# A nanobody against a DUF3617 domain-containing protein

The surface covered by the nanobody was a face of β-strands, bordered by loops, on a DUF3617 domain-containing protein from Paracoccaceae. It presented aromatic and aliphatic side chains alongside acidic and basic ones.

Target sequence: MRAALILTLALMASGASAQSLYDGTWTYLDASSCRPGSDAVIRVTGSEIRYYESLCRLSNPVPVRDMGATLYDAECAGEGDTWQHRLMLMRTEEGQLLQLTPGRAQLLNACPADSPAEAPGK

Starting nanobody (VHH, 117 residues): QVQLAESGGGLVQPGGSLRLSCSASGGFLLLSDNGWYRQAPGKQRELVASIEGGIRRTTNYADSVKGRFTISRDNVEKRVYLEMNNLKPEDTAVYYCNAYFGTRDYWGQGTQVTVSS

In silico complex, binder last:
């Protein structure tokens, strides 16, 4: 049983945390919008972005040299529909998240650490 | 589901003014990038004006409408407006409201603006 722990730990450690630079709770508005259930709030966890009524799964990461940015393929679903596009994430020096899709750029603010309503639960 | 609705179109003489309004179900208009597009018969749909969602709120305009049109957003009424002044016959088109949110575009059904003497 614990001999499989070494294999399990390697699998869990190597697969889950590739996008920790962008992980967090982010808002399109200011910090006051970081309340539970807010439609201004998105969550980035590993290779997943959860929007208000949709979710995108990210794959094929391409780090952008010297930019603090990563380009992905995004496969998204929500409101009974599916779509896909390219998506790039970048952290700014001010601690913001830049999200780029074809023809669009959106800048998001970090939610405060004491806004724990959507902390990962079991 | 998200639905956008435009209003305020109509017939107006050259030099006149109109105000278009766009509303959406729910509150996400404050969060979305918003735009007004237009399409005249036999032409491609073109961007007229846009306003970024969130904290940046940067506006952008087509060269043909700069100084005459103003896009704005009312956070209380949850509406996006296009103020159109000094209207010209070449502004005649169907005008569409656009919202970009959750990495997808939403469109209204369009409102007709006709500028004719």
């Amino acid at each position: 049983m614990r001999a499989a722990l070494i294999l399990t730990l390697a699998l869990m450690a190597s697969g889950a945390s590739a996008q920790s630079l962008y992980d967090g709770t982010w808002t399109y508005l200011d910090a006051s919008s970081c309340r539970p259930g807010s439609d201004a709030v998105i969550r980035v966890t590993g290779s997943e972005i959860r929007y208000y009524e949709s979710l995108c799964r990210l794959s094929n990461p391409v780090p952008v040299r010297d930019m603090g940015a990563t380009l992905y393929d995004a496969e998204c679903a929500g409101e009974g529909d599916t779509w896909q596009h390219r998506l790039m994430l970048m952290r700014t020096e001010e601690g913001q998240l830049l999200q780029l899709t074809p023809g669009r750029a959106q800048l998001l603010n970090a939610c405060p650490a004491d806004s724990p309503a959507e902390a990962p639960g079991k | 589901q998200v639905q956008l609705a435009e209003s305020g179109g109509g017939l107006v003489q050259p030099g006149g003014s109109l105000r278009l309004s766009c509303s959406a179900s729910g509150g996400f208009l404050l969060l979305s990038d918003n735009g007004w597009y237009r399409q005249a018969p036999g032409k491609q749909r073109e961007l007229v004006a846009s306003i970024e969602g969130g904290i940046r709120r940067t506006t952008n305009y087509a060269d043909s409408v700069k100084g005459r049109f103003t896009i704005s957003r009312d956070n209380v009424e949850k509406r996006v407006y296009l103020e159109m002044n000094n209207l010209k016959p070449e502004d005649t088109a169907v005008y569409y409201c656009n919202a970009y949110f959750g990495t997808r575009d939403y469109w209204g059904q369009g409102t007709q603006v006709t500028v004719s003497s």

All structures and binding outcomes here were computed, with no experimental measurement behind them. Residues were numbered sequentially along each chain, without an antibody numbering scheme. Every substitution was made in the binder, and each design was compared with the reference, the best design up to that point, initially the starting nanobody.

## The target's acidic patch and neighbouring loops

For Arg104Gly, predicted binding to the target was far lower. The binder's Arg104, in CDR3, had formed salt bridges with target Glu79 and Asp81, hydrogen-bonded to the Gly78 backbone and lain against Trp83. Glycine has no side chain to do any of this, which probably explained why no reliable binding mode emerged.

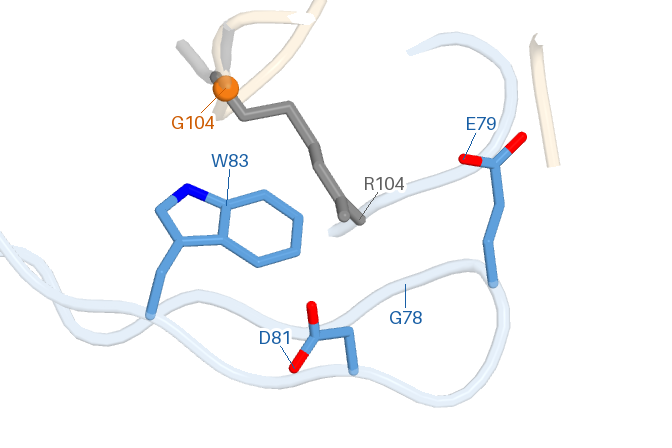
Arg104Gly on the reference pose near target Gly78, Glu79, Asp81 and Trp83, with the old side chain gray, the new residue orange and target residues blue. Dashes in these pictures mark polar contacts in a single prediction; the text counts only contacts that most of the models share.

Leu31Ile, in CDR1, was expected to leave the complex about as stable as before. Leucine had touched target Tyr28, Leu29, Asp39 and Ala40, whereas its isomer kept only Leu29 and Ala40. Those nonpolar contacts apparently sufficed, and the reference was retained.

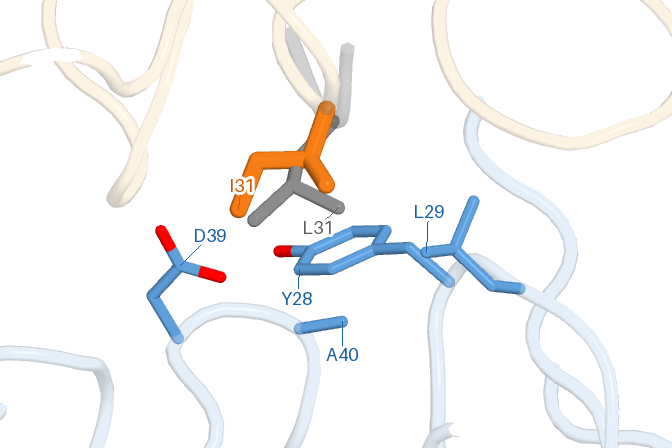
Leu31Ile beside target Tyr28, Leu29, Asp39 and Ala40.

Modelling placed Gly54Tyr with Thr103His far below the reference, without a dependable pose. The binder's Gly54, in CDR2, had only grazed target Tyr28 and Leu29. Its Thr103, in CDR3, had nestled against target Tyr51, His85 and Thr101 and hydrogen-bonded to Trp83 and His85. Either larger ring could have crowded the interface.

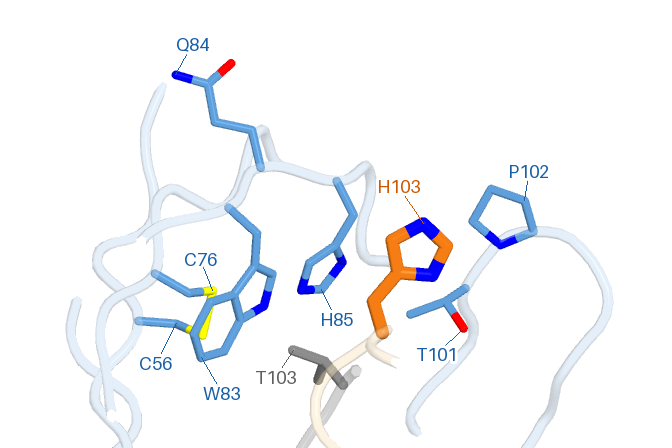
Thr103His among target Cys56, Trp83, His85 and Thr101.

For Ile55Val with Asn98Asp, predicted binding was steady. In CDR2, valine rested on target Leu107, where isoleucine had brushed Gln96 and Asn109. In CDR3, aspartate turned a hydrogen bond to target Arg104 into a salt bridge. These plausible contacts brought no net benefit, and neither substitution was kept.

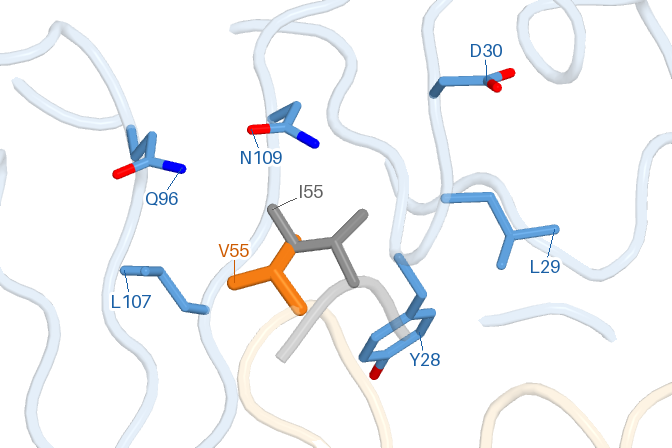
Ile55Val near target Gln96, Leu107 and Asn109.

Gly54Asp with Arg104Pro was expected to weaken the complex greatly, and its pose was uncertain. Proline could not replace the arginine's salt bridges and would constrain the CDR3 backbone, while aspartate added charge near target Tyr28 and Leu29. Their effects were not separated.

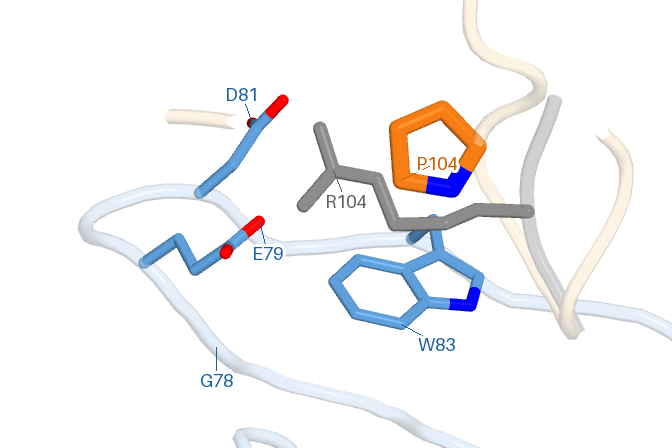
Arg104Pro on the reference pose, beside target Glu79, Asp81 and Trp83.

## CDR3 across the strand face

Modelling put Tyr100Leu far below the reference and gave no trustworthy arrangement of the chains. The binder's Tyr100 had hydrogen-bonded to target Thr101 while lying against target Arg104 and Gln106. Leucine lacks both the hydroxyl and the flat ring, so greasy bulk alone seemed insufficient.

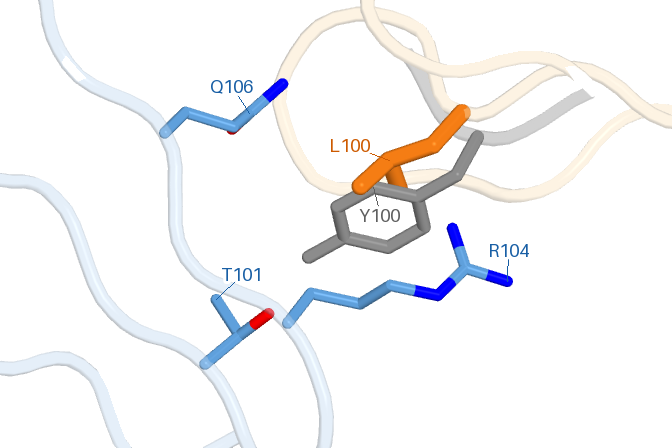
Tyr100Leu beside target Thr101, Arg104 and Gln106.

For Phe101Leu with Arg104Tyr, predicted binding was higher. Leucine preserved the phenylalanine's contacts with target Tyr28 and Tyr52. Tyrosine gave up the salt bridges but lay across target Glu79, Asp81 and Trp83 and hydrogen-bonded to Asp81, suggesting that a polar-tipped ring could stand in for positive charge. The binder's Phe28 also gained contact with target Tyr52. Neither substitution could be credited alone, and both entered the new reference.

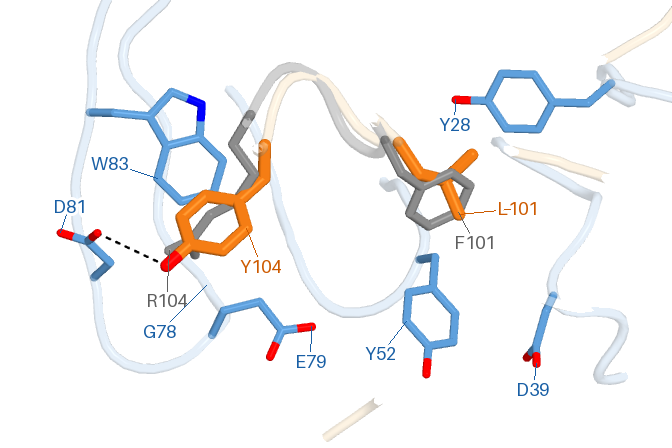
Phe101Leu and Arg104Tyr with target Tyr28, Tyr52, Glu79, Asp81 and Trp83.

Phe28Asn with Tyr100Trp was expected to weaken the complex considerably. In CDR1, asparagine exchanged packing on target Tyr52 for a backbone hydrogen bond to Asp39. Tryptophan stayed against target Arg104 and Gln106 but lost the bond to Thr101. The binder's Leu101 also left both target tyrosines, and gains at binder Gln1 and Thr103 evidently did not compensate.

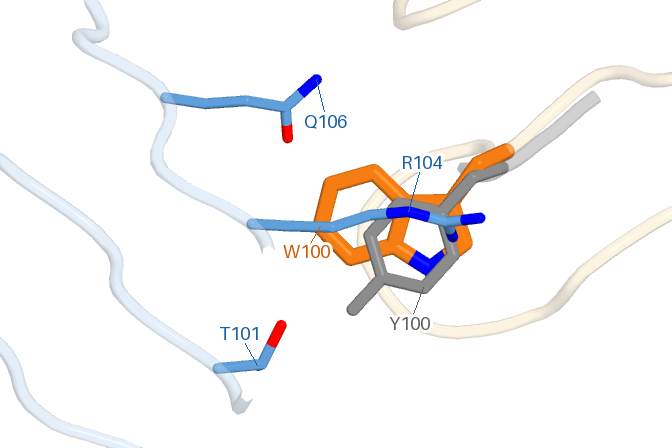
Tyr100Trp near target Thr101, Arg104 and Gln106.

Tyr104Asp was modelled far below the reference, with no convincing pose. It removed the ring that had covered target Trp83 and put a carboxylate near target Glu79 and Asp81. Lost packing and charge repulsion were both likely causes.

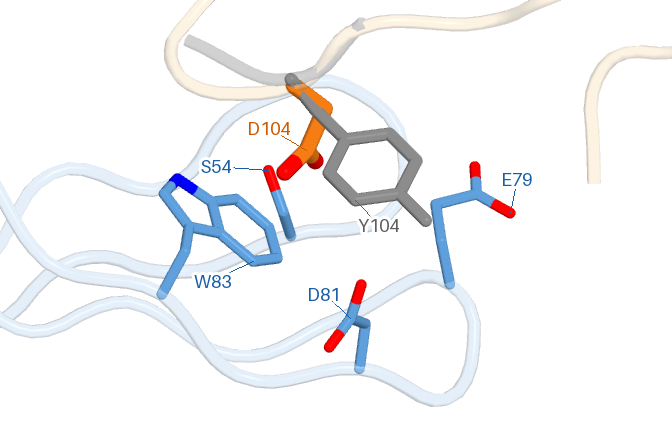
Tyr104Asp on the reference pose, near target Glu79, Asp81 and Trp83.

For Gly54Val with Thr103Val, predicted binding was much lower, and the pose was unresolved. Valine matches threonine in size but has no hydroxyl for hydrogen bonding beside target Trp83 and His85. That loss may have mattered, although replacing the flexible CDR2 glycine could equally have contributed.

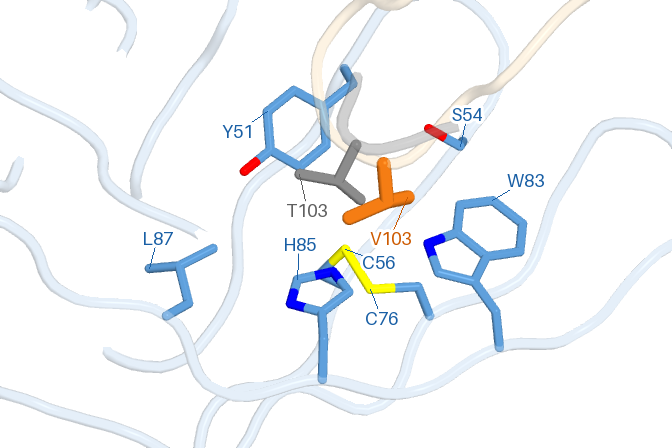
Thr103Val on the reference pose, among target Tyr51, Trp83, His85 and Leu87.

Asn98Arg with Tyr106Lys was expected to weaken the complex markedly. The asparagine had only skimmed target Arg104, and arginine found no lasting partner, perhaps because like charges repel. At the end of CDR3, lysine traded the tyrosine's packing and hydrogen bond on target Glu79 for a salt bridge to Asp81, but in a different binding pose.

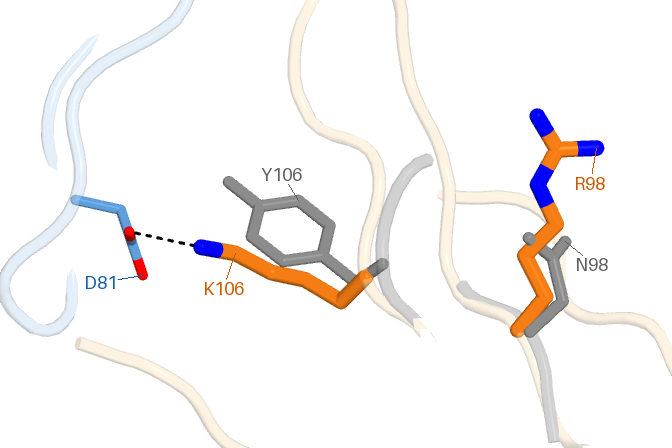
Tyr106Lys and Asn98Arg, with the reference binder laid onto the new pose and target Asp81 drawn.

Modelling ranked Asp33Leu with Thr103Tyr far below the reference and could not place the binder reliably. The CDR1 aspartate had been in marginal contact with target Arg104, Ala105 and Gln106. Tyrosine may have been too large for the threonine's niche at target Trp83 and His85, though the loss of the aspartate confounded this reading.

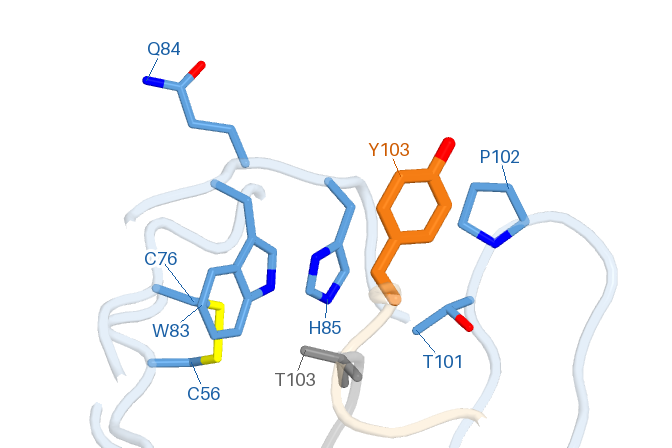
Thr103Tyr near target Cys56, Trp83, His85 and Thr101.

## Around target Arg104 and Leu29

For Asp105Asn, predicted binding was lower. The binder's salt bridge to target Arg104 became a hydrogen bond, and binder Phe28, Ile55 and Leu101 each lost a packing contact. As the two side chains are similar in shape, the negative charge was probably what mattered.

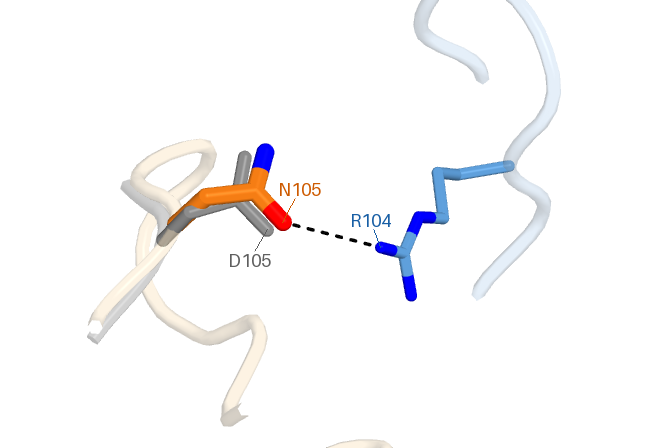
Asp105Asn beside target Arg104.

Tyr100Trp alone was expected to weaken the complex. The indole still lay on target Arg104 and Gln106, but the hydrogen bond to Thr101 disappeared, as did the contact of binder Ile55 with target Leu107. Together with Tyr100Leu, this suggested that a ring preserved the pose and the hydroxyl added further stability.

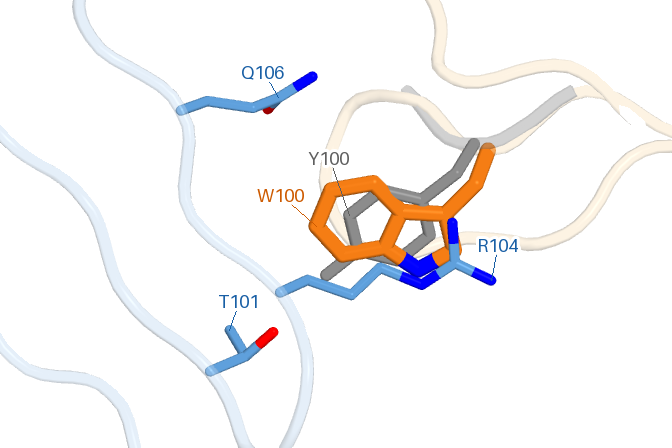
Tyr100Trp with target Thr101, Arg104 and Gln106.

Leu31Ile, now alongside Phe101Leu and Arg104Tyr, was modelled above the reference. Both isomers touched target Leu29, Asp39 and Ala40, so the contacts did not explain the gain. The same substitution had been neutral earlier, which suggested a dependence on the rest of the binder. It was carried into the new reference.

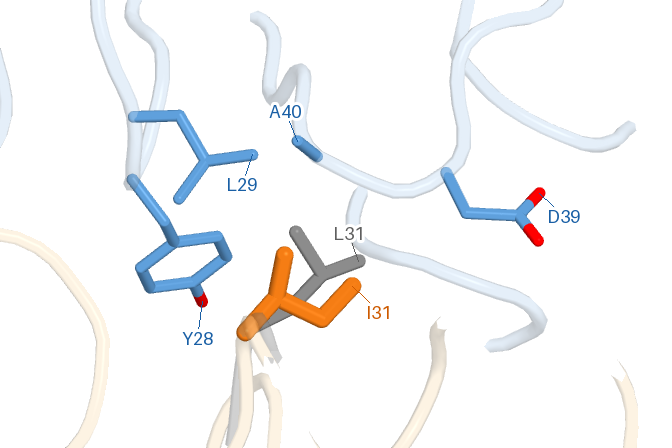
Leu31Ile near target Tyr28, Leu29, Asp39 and Ala40.

## The target's His85 niche and its surroundings

For Ile55Leu with Thr103Leu, predicted binding was lower. Binder residue 55 moved from target Leu108 to Leu29. The leucine at 103 reached target Leu87 and Gln99 and made backbone hydrogen bonds to Trp83 and His85, but could form none through its side chain. Binder Val2, Asp33 and Tyr100 gained contacts, while Leu101 and Gly102 lost theirs with target Tyr52 and Tyr28, respectively.

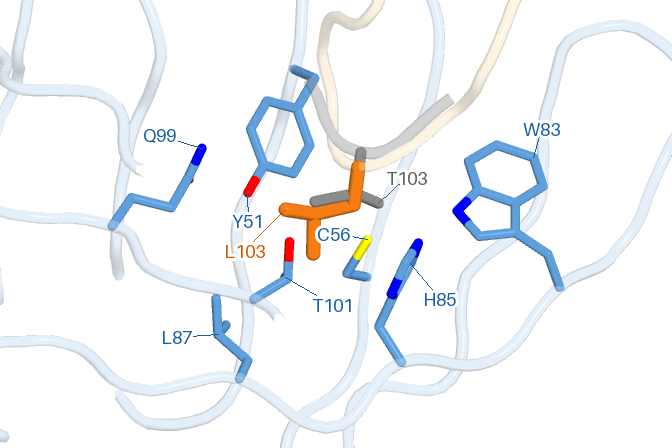
Thr103Leu among target Tyr51, Trp83, His85, Leu87 and Gln99.

Thr103Leu by itself was expected to weaken the complex. Leucine again reached target Leu87 and Gln99 at the expense of the hydroxyl's hydrogen bonds. Binder Phe28 and Leu101 lost target Tyr52, and binder Gly102 lost its backbone bond to target Tyr28. The longer side chain seemed to fit only by displacing its neighbours.

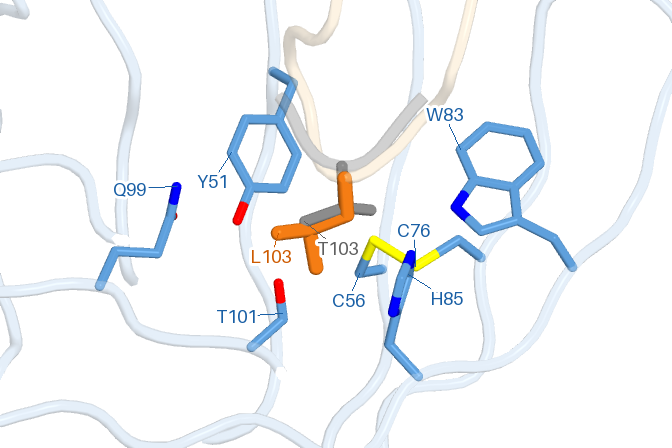
Thr103Leu near target Tyr51, Trp83, His85 and Gln99.

Modelling placed Leu30Arg far below the reference, with no well-defined pose. This CDR1 leucine had scarcely met target Leu29, so lost contacts offered little explanation. It may instead have supported the shape of the binder's own loop.

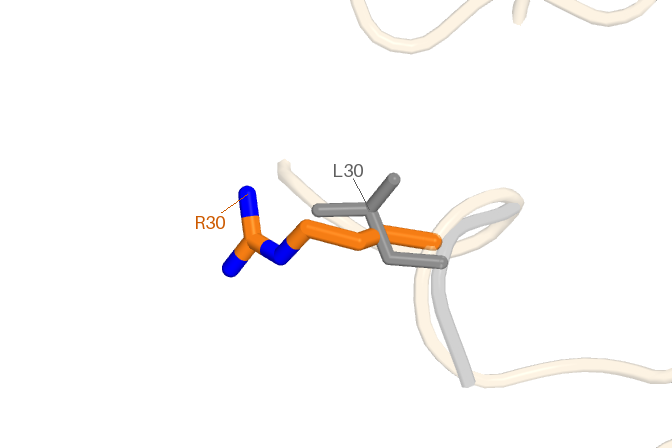
Leu30Arg on the reference pose, with no target residue close enough to be drawn.

For Tyr100Trp with Tyr104Arg, predicted binding was far lower. Tryptophan touched target Thr101 without hydrogen-bonding to it. The restored arginine paired with target Asp81 and lay on Trp83 but missed Glu79, which binder Gln1 also released, and new contacts elsewhere did not make up the difference. The drop exceeded that for Tyr100Trp alone, hinting that tyrosine was preferable at 104, although the references differed at position 31.

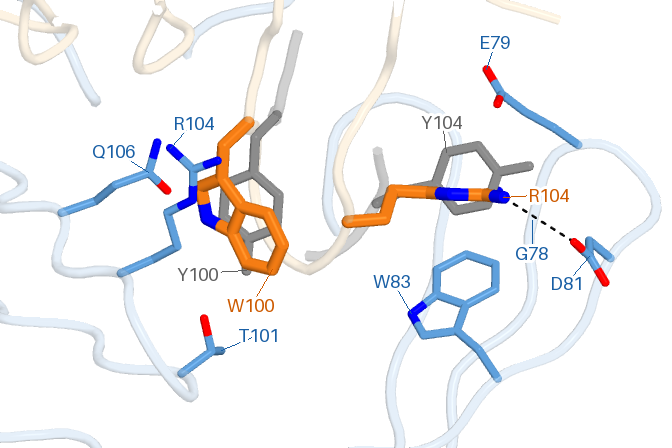
Tyr104Arg and Tyr100Trp with target Glu79, Asp81, Trp83, Thr101, Arg104 and Gln106.

## The interface as a whole

The best design carried Leu31Ile, Phe101Leu and Arg104Tyr. It was predicted to bind far better than the starting nanobody, with moderate confidence in the modelled interface.

Final sequence: QVQLAESGGGLVQPGGSLRLSCSASGGFLLISDNGWYRQAPGKQRELVASIEGGIRRTTNYADSVKGRFTISRDNVEKRVYLEMNNLKPEDTAVYYCNAYLGTYDYWGQGTQVTVSS

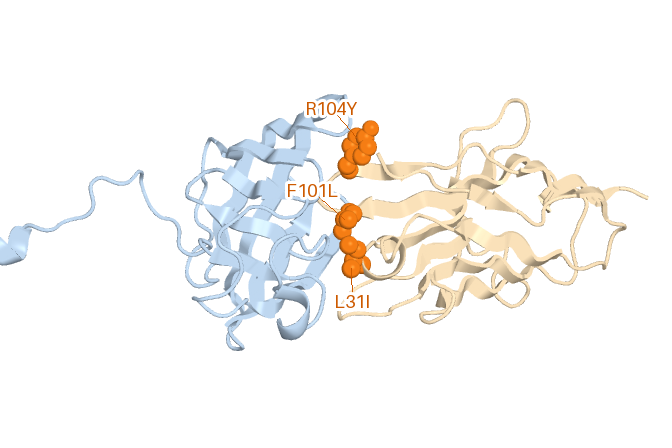
The whole final complex, with the target pale blue, the binder pale orange and the side chains that differ from the start as orange spheres.

The predictions favored an interface carried by CDR3. At binder position 100 they preferred tyrosine, with its ring on target Arg104 and Gln106 and a hydrogen bond to Thr101. Position 103 called for a small polar threonine at target Trp83 and His85, and position 105 for an acid facing target Arg104. Position 104 needed a large side chain able to cover target Trp83 and donate a hydrogen bond to Asp81, with tyrosine doing best when paired with Leu101. Around this core, binder Phe28, Ile31 and Leu101 supplied nonpolar packing on the target's loops, while Gln1 and Tyr106 held target Glu79.

The predictions disfavored glycine or an acid at binder position 104, leucine or tryptophan at 100, leucine at 103, loss of charge at 105 and arginine at 30. Replacements of binder Gly54 also fared poorly, but only ever alongside other substitutions. An added salt bridge was not in itself enough to improve predicted binding.